Student: The target is an ester cyclase from Chloroflexota.

Target sequence: MSTEQNKSIVQRWVEGGWNQGNLALVDELFAADYMIHDPQAPGFPGGQAAFKQFVTNLRTPFPDIHVTIEDMAAEGDKVAWRWRITGTHTGDLMGIPPTGKPINMTGIVVSHFVDGTWAEDYVNWDTLGMLQQIGAIPVPGQAGA

Starting minibinder sequence: HRRRRRRRRRRRERRRDKKLKRRAAKLFQKILSNLDPDDLDNPRSQRLIELAIAIVWAWMSGDNVEEKEKVLEKAAEQFKEVLAED

Predicted starting complex, target first:
Amino acid sequence: MSTEQNKSIVQRWVEGGWNQGNLALVDELFAADYMIHDPQAPGFPGGQAAFKQFVTNLRTPFPDIHVTIEDMAAEGDKVAWRWRITGTHTGDLMGIPPTGKPINMTGIVVSHFVDGTWAEDYVNWDTLGMLQQIGAIPVPGQAGA
Amino acid sequence: HRRRRRRRRRRRERRRDKKLKRRAAKLFQKILSNLDPDDLDNPRSQRLIELAIAIVWAWMSGDNVEEKEKVLEKAAEQFKEVLAED
């Protein structure tokens, strides 16, 4: 499977999945035992169903979530891509009522493919930054004295 | 018969998940209320923030109810330990 085909799969998932909410693409593009590796989420159980729920859970508080691919590089069976996530906190997040505040975060993920199937992601997710942007956790020095 | 059992099991899991979500939200917000916005750069505040993030991740990662309950129980225990060290 070519690096260009793998990059195209990433682009297709970002547009159709994250940005449009088409979860049927998970069944088509991702491995049945797909896995996310993030140090803050060591208990992610893996699999397509868990990933669909993760996408749903993030789109609920940010229904206008939009993922932009900022950069992409591929070699062999891997695609490294830099992303930007924007959205507005207009839905419930763990009992935090909508704040109306925007999020704008960036990150990097290294995606591993097996014969054109998306098998794994290695990502660091800035959960603290998200919570600070919506005002759930204070930003250091912001509360004033 | 088999369809009926699956429907009942899914309904029970949804009810358990909703109740657990409410408990997690209460703990999450109580942890956040114990942060001092003027002094976040210390080990106590870092531990509280880590607990809050773990709860959010357990819920957002779409796990089964049993795993979410384990994370919540562990977080509640550790939160009590942080408060006891004050």

All the structures and binding outcomes here are computational predictions, and none has been measured.

In the first round, do M60L and D63Y make the binder less effective at binding the target?

Tutor: No, it is predicted to be more effective. The binder's D63 only grazes target G43 and P45, whereas Y63 lies against A41, G43 and F44 and hydrogen-bonds to the G43 backbone. Binder L60 keeps the backbone hydrogen bond to target N57 and trades L58 for L93. A ring covering a target loop plausibly helps, but neither substitution is tested alone. Both carry forward into the parent, the best design so far.

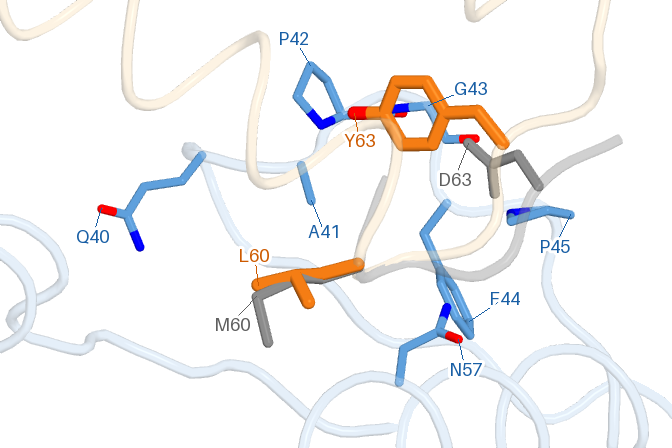
Binder substitutions M60L and D63Y, with old side chains in gray, new ones in orange, and target residues including A41, G43, F44 and N57 in blue. Each close-up shows one of several predicted models, with close polar atoms joined by dashes; the text counts only contacts that most of the models share.

Student: Do R16M and V82I reduce how well the binder holds onto the target?

Tutor: No, the predicted hold is about the same. Binder position 16 in helix 1 and position 82 in helix 3 make no lasting target contact before or after, which probably explains why. The parent stays.

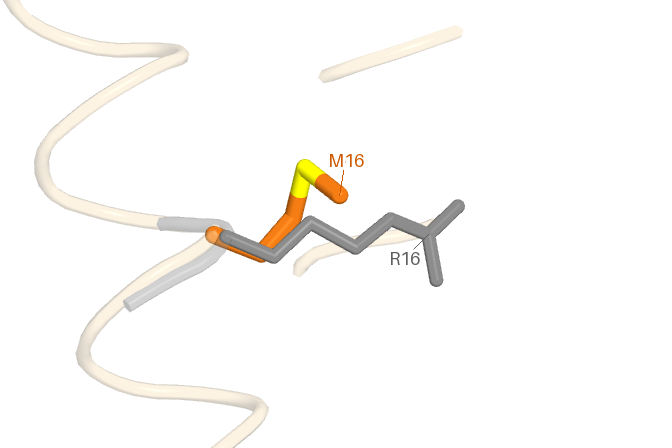
Binder substitution R16M, with no target residue near enough to be drawn.

Student: Do Q29A and E66D improve binding, or are they a liability?

Tutor: Neither; the pair is predicted to be about neutral. Trimming binder Q29 in helix 1 to alanine removes a contact with target G95 that appears dispensable. Binder position 66 in helix 3 has no stable partner with either acidic side chain. Neither substitution is kept.

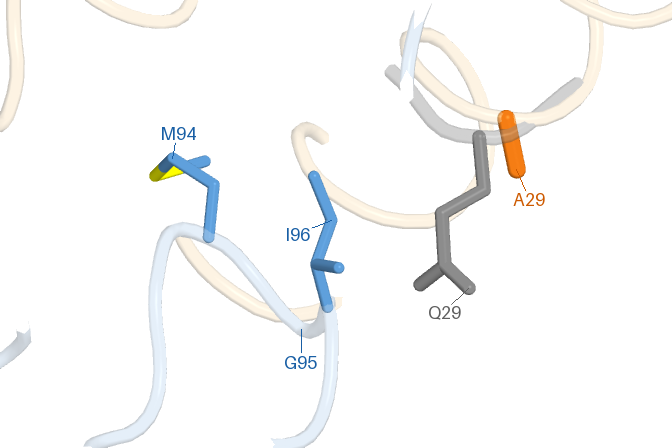
Binder substitution Q29A beside target M94, G95 and I96.

Student: Does binding survive L32T, V56L and L60I intact?

Tutor: Yes, and it is predicted to improve. In binder helix 2, V56 reaches only target M94, while the longer L56 also meets L93 and L131. Binder I60 now rests on target F54, keeping L93 and the backbone bond to N57. In helix 1, binder T32 retains target I137 but loses A136, and binder K21 gains a salt bridge to target D92. Better filling of a hydrophobic patch is a likely reason, though the credit cannot be divided. All three join the parent.

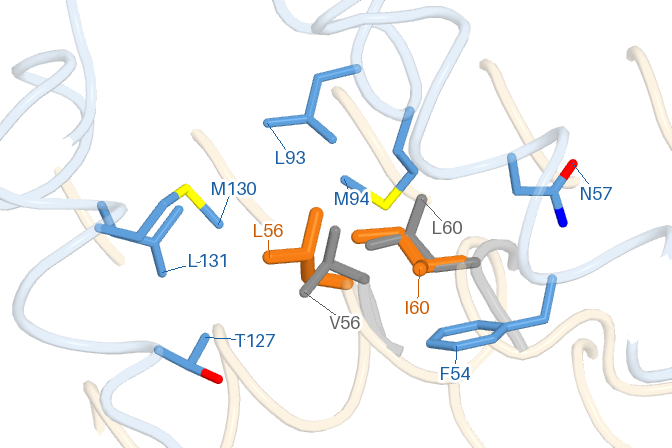
Binder substitutions L60I and V56L among target F54, N57, L93, M94 and L131.

Student: Do K21R, F28L and W57Y render the binder less effective?

Tutor: Yes, far less effective, by the prediction. Binder R21 preserves the salt bridge to target D92. But binder F28 in helix 1 spans target M94, I96, L131 and A136, and leucine there merely brushes I96. In helix 2, binder Y57 forms hydrogen bonds to target D38 and W125, yet gives up tryptophan's F54 contact and its bond to T127. Shrinking either aromatic side chain, or both, could account for the drop. The parent is unchanged.

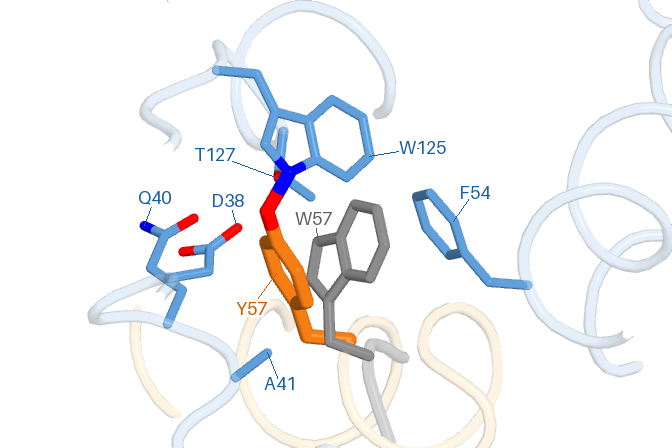
Binder substitution W57Y with target D38, Q40, F54, W125 and T127.

Student: Do A25Y and E67K loosen the binder's hold?

Tutor: No, the modelled hold becomes firmer. Binder A25 in helix 1 touches only target G95, while tyrosine extends across G95, I96 and P97. Glycine's exposed backbone and proline's ring both offer good surfaces for an aromatic ring. In helix 3, binder E67 has no regular partner, but K67 donates a hydrogen bond to the backbone of target G43. Either gain may matter, and both substitutions enter the parent.

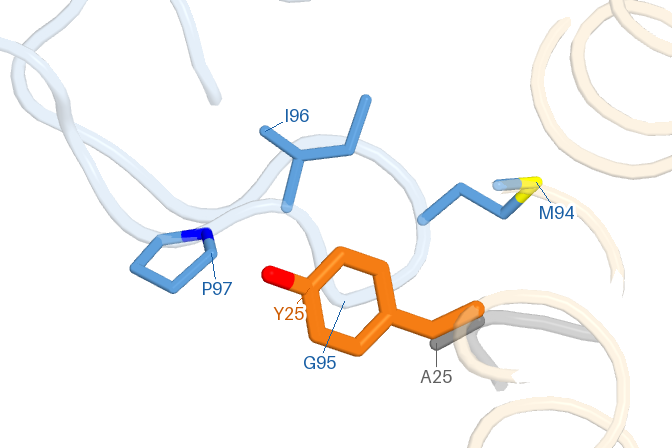
Binder substitution A25Y alongside target M94, G95, I96 and P97.

Student: Are A24I and L56K an improvement or a liability?

Tutor: They are a large predicted liability. Binder K56 keeps target M94 but loses L93 and L131, and binder I24 in helix 1 loses alanine's contact with M94. Binder F28 also comes away from target M94 and I96. Placing a charge among hydrophobic side chains is probably costly, although the extra bulk at 24 may contribute. Both are discarded.

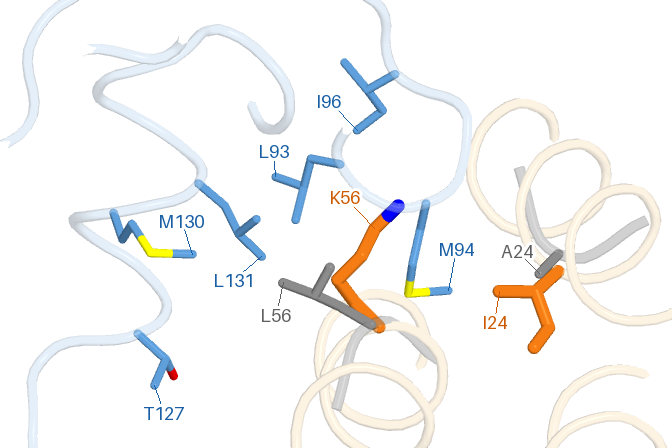
Binder substitutions L56K and A24I near target L93, M94, I96 and L131.

Student: Does binding come through I53M and W57D intact?

Tutor: No, it is predicted to weaken sharply. Binder W57 contacts target Q40, A41, F54, W125 and T127, with a hydrogen bond to T127. Aspartate keeps only A41. One helical turn away, binder M53 holds target T127 but loses Q40. The likelier culprit is the small, charged aspartate, which cannot cover the partly aromatic surface that tryptophan does. The parent stands.

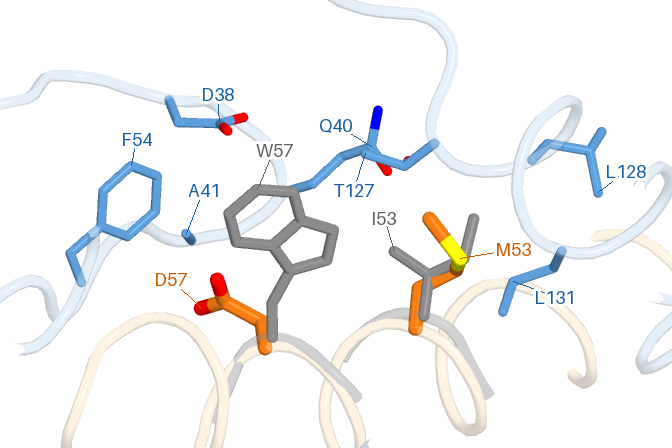
Binder substitutions W57D and I53M with target Q40, A41, F54 and T127.

Student: Do L56E and I60L make the binder less effective?

Tutor: Yes, it is computed to be much less effective. Binder E56 still reaches target M94 and L131 but loses L93, while binder L60 leaves target F54 and L58 and leans toward N57 and M94. Leucine at 60 is part of the first round's improvement, so suspicion falls mainly on the glutamate. Together with L56K, this suggests that the patch disfavors charge of either sign. Neither substitution carries forward.

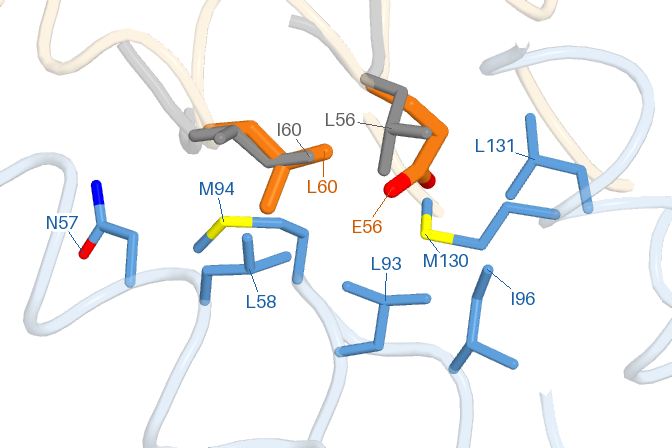
Binder substitutions I60L and L56E among target N57, L58, L93, M94 and L131.

Student: Do Y25K and Q29A reduce the hold on the target?

Tutor: Yes, the predicted hold is reduced. Binder K25 touches target M94 and G95, leaving the I96 and P97 surface that tyrosine covers. The salt bridge from binder K21 to target D92 also disappears. Binder position 29 has no persistent contact either way, and Q29A belongs to an earlier neutral pair, so losing the ring is the probable cause. The parent is retained.

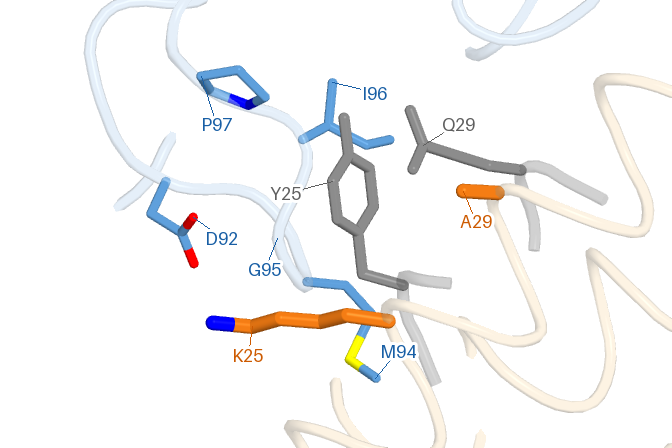
Binder substitutions Y25K and Q29A beside target D92, M94, G95, I96 and P97.

Student: Do Y25E and A54G help binding, or hinder it?

Tutor: They are predicted to hinder it. Binder E25 gains a hydrogen bond to the backbone of target G95, but loses I96 and P97 and brings its negative charge close to that of D92. Binder position 54 hardly reaches target Q40 with either residue, though glycine could destabilize helix 2. The new bond apparently does not offset these costs, and the parent stays.

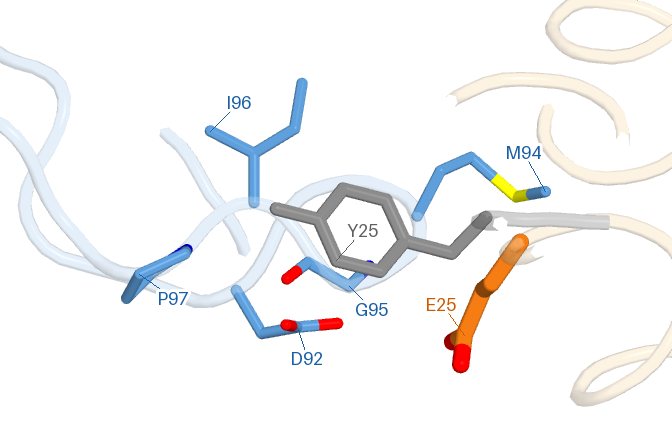
Binder substitution Y25E near target D92, M94, G95, I96 and P97.

Student: Does binding survive T32V and L35K intact?

Tutor: No, it weakens in the prediction. Binder V32 meets target I137 just as threonine does. In the following loop, binder L35 rests on target I137 and P138, whereas lysine keeps only I137, and binder L40 loses P138 too. That points to poorer nonpolar packing around the proline, with L35K the likelier cause. Both are set aside.

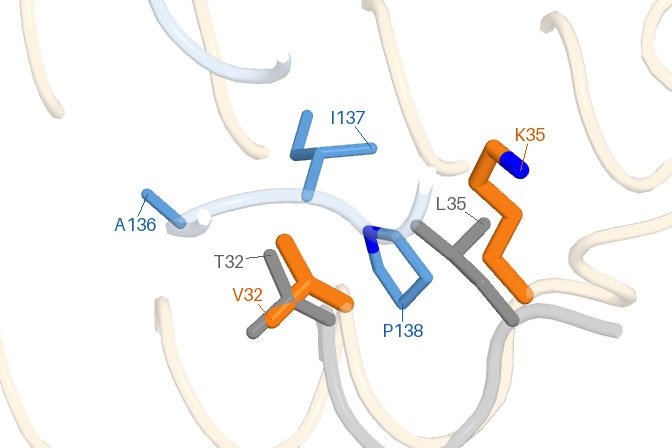
Binder substitutions L35K and T32V with target A136, I137 and P138.

Student: Do Y25E and W57P leave the binder less effective?

Tutor: Yes, it is expected to be far less effective. Binder E25 again sits near the like charge of target D92. Binder P57 touches target Q40 and A41 but loses F54, W125 and T127, and proline can also distort a helix. The drop exceeds that of the other round containing Y25E, which suggests that W57P adds considerable harm. Neither is adopted.

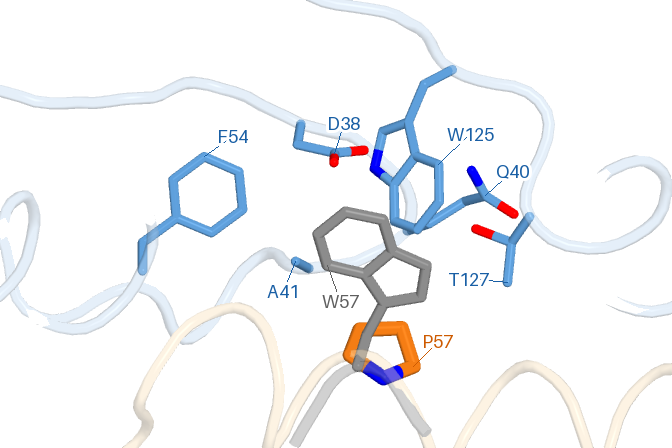
Binder substitution W57P with target Q40, A41, F54, W125 and T127.

Student: Do Y25F and T32K lessen the binder's hold?

Tutor: Yes, the modelled hold is greatly reduced. Binder F25 keeps target G95 and I96 but loses P97. Binder K32 leaves target I137 to touch A136 and hydrogen-bond to the G135 backbone. Binder F28 and I49 also lose target L131 and L128, respectively. A long, charged side chain may fit poorly beside target I137, but removing the tyrosine hydroxyl could matter as well. The parent remains.

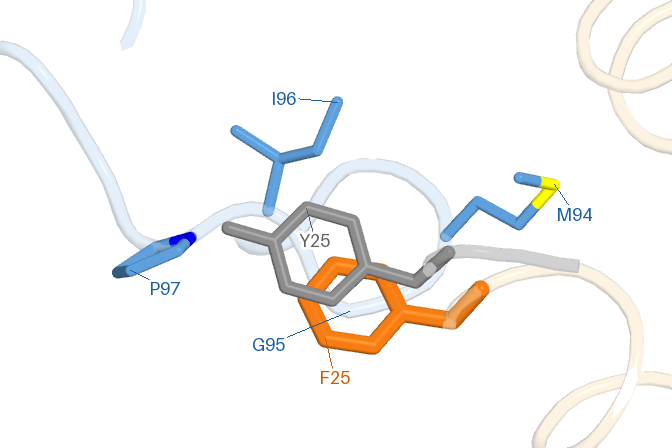
Binder substitution Y25F beside target M94, G95, I96 and P97.

Student: Do Y25F, I53A and A54V improve binding, or are they a liability?

Tutor: They are predicted to be a serious liability. Binder A53 no longer reaches target Q40 and T127, and only skims L131 and I137. Binder V54 finds no lasting contact, and F25 again misses target P97. A gap left by the isoleucine may be responsible, but Y25F now appears in two large losses and cannot be assumed harmless. None is kept.

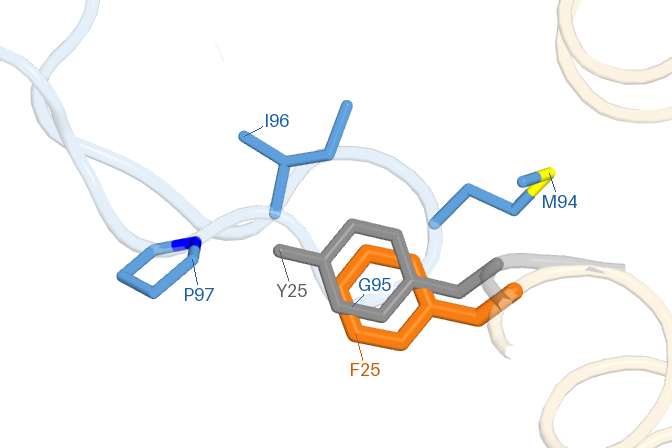
Binder substitution Y25F with the target loop from M94 to P97.

Student: Does binding stay intact with I49V, I53V and Y63H?

Tutor: No, predicted binding weakens greatly. In helix 2, binder V49 still meets target L128, and V53 still meets target Q40 and T127. Binder H63 keeps the bond to the backbone of target G43 and exchanges A41 for F44 and P45. Binder K67 loses its own bond to G43, and binder A24 loses target M94. Shorter side chains may pack less snugly, but these contacts do not readily explain so large a drop. The parent stays.

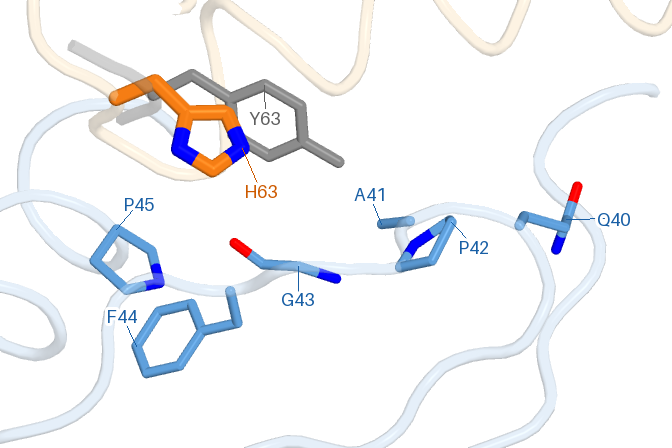
Binder substitution Y63H near target A41, G43, F44 and P45.

Student: Which design is best overall?

Tutor: The parent from the sixth round, which is predicted to bind far better than the start and has a confidently modelled interface. Relative to the start, it carries A25Y, L32T, V56L, M60I, D63Y and E67K.

Its sequence is: HRRRRRRRRRRRERRRDKKLKRRAYKLFQKITSNLDPDDLDNPRSQRLIELAIAILWAWISGYNVEKKEKVLEKAAEQFKEVLAED

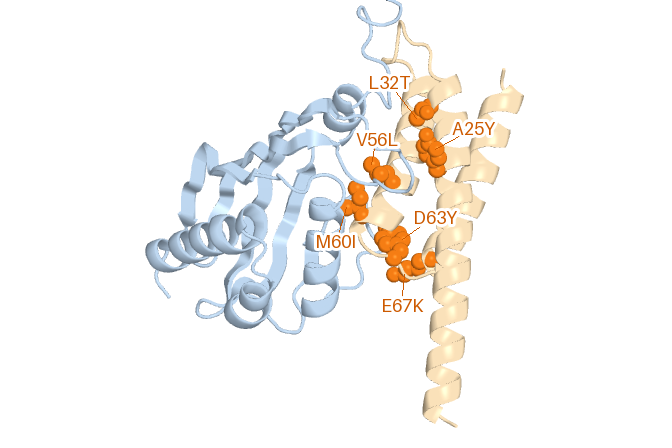
The whole final complex, with the target in pale blue, the binder in pale orange, and side chains that differ from the start as orange spheres.

Student: What does this target want from a binder?

Tutor: The predictions favor broad hydrophobic packing supported by a few polar contacts, though the substitutions come in groups, so each position's role is inferred. On binder helix 2, they favor tryptophan at 57 against target F54, W125 and T127, leucine at 56 against target L93, M94 and L131, and isoleucines at 53 and 60. On helix 1, they favor tyrosine at 25 and phenylalanine at 28 over the target's M94 to P97 loop.

At the edges, they favor uncharged binder residues such as T32 and L35 beside target I137 and P138, binder Y63 and K67 bonding to the backbone of target G43, and binder K21 pairing with target D92. They argue against charge at binder positions 25, 32, 35 and 56, smaller side chains at 28, 53 and 57, and trading broad packing for a new hydrogen bond.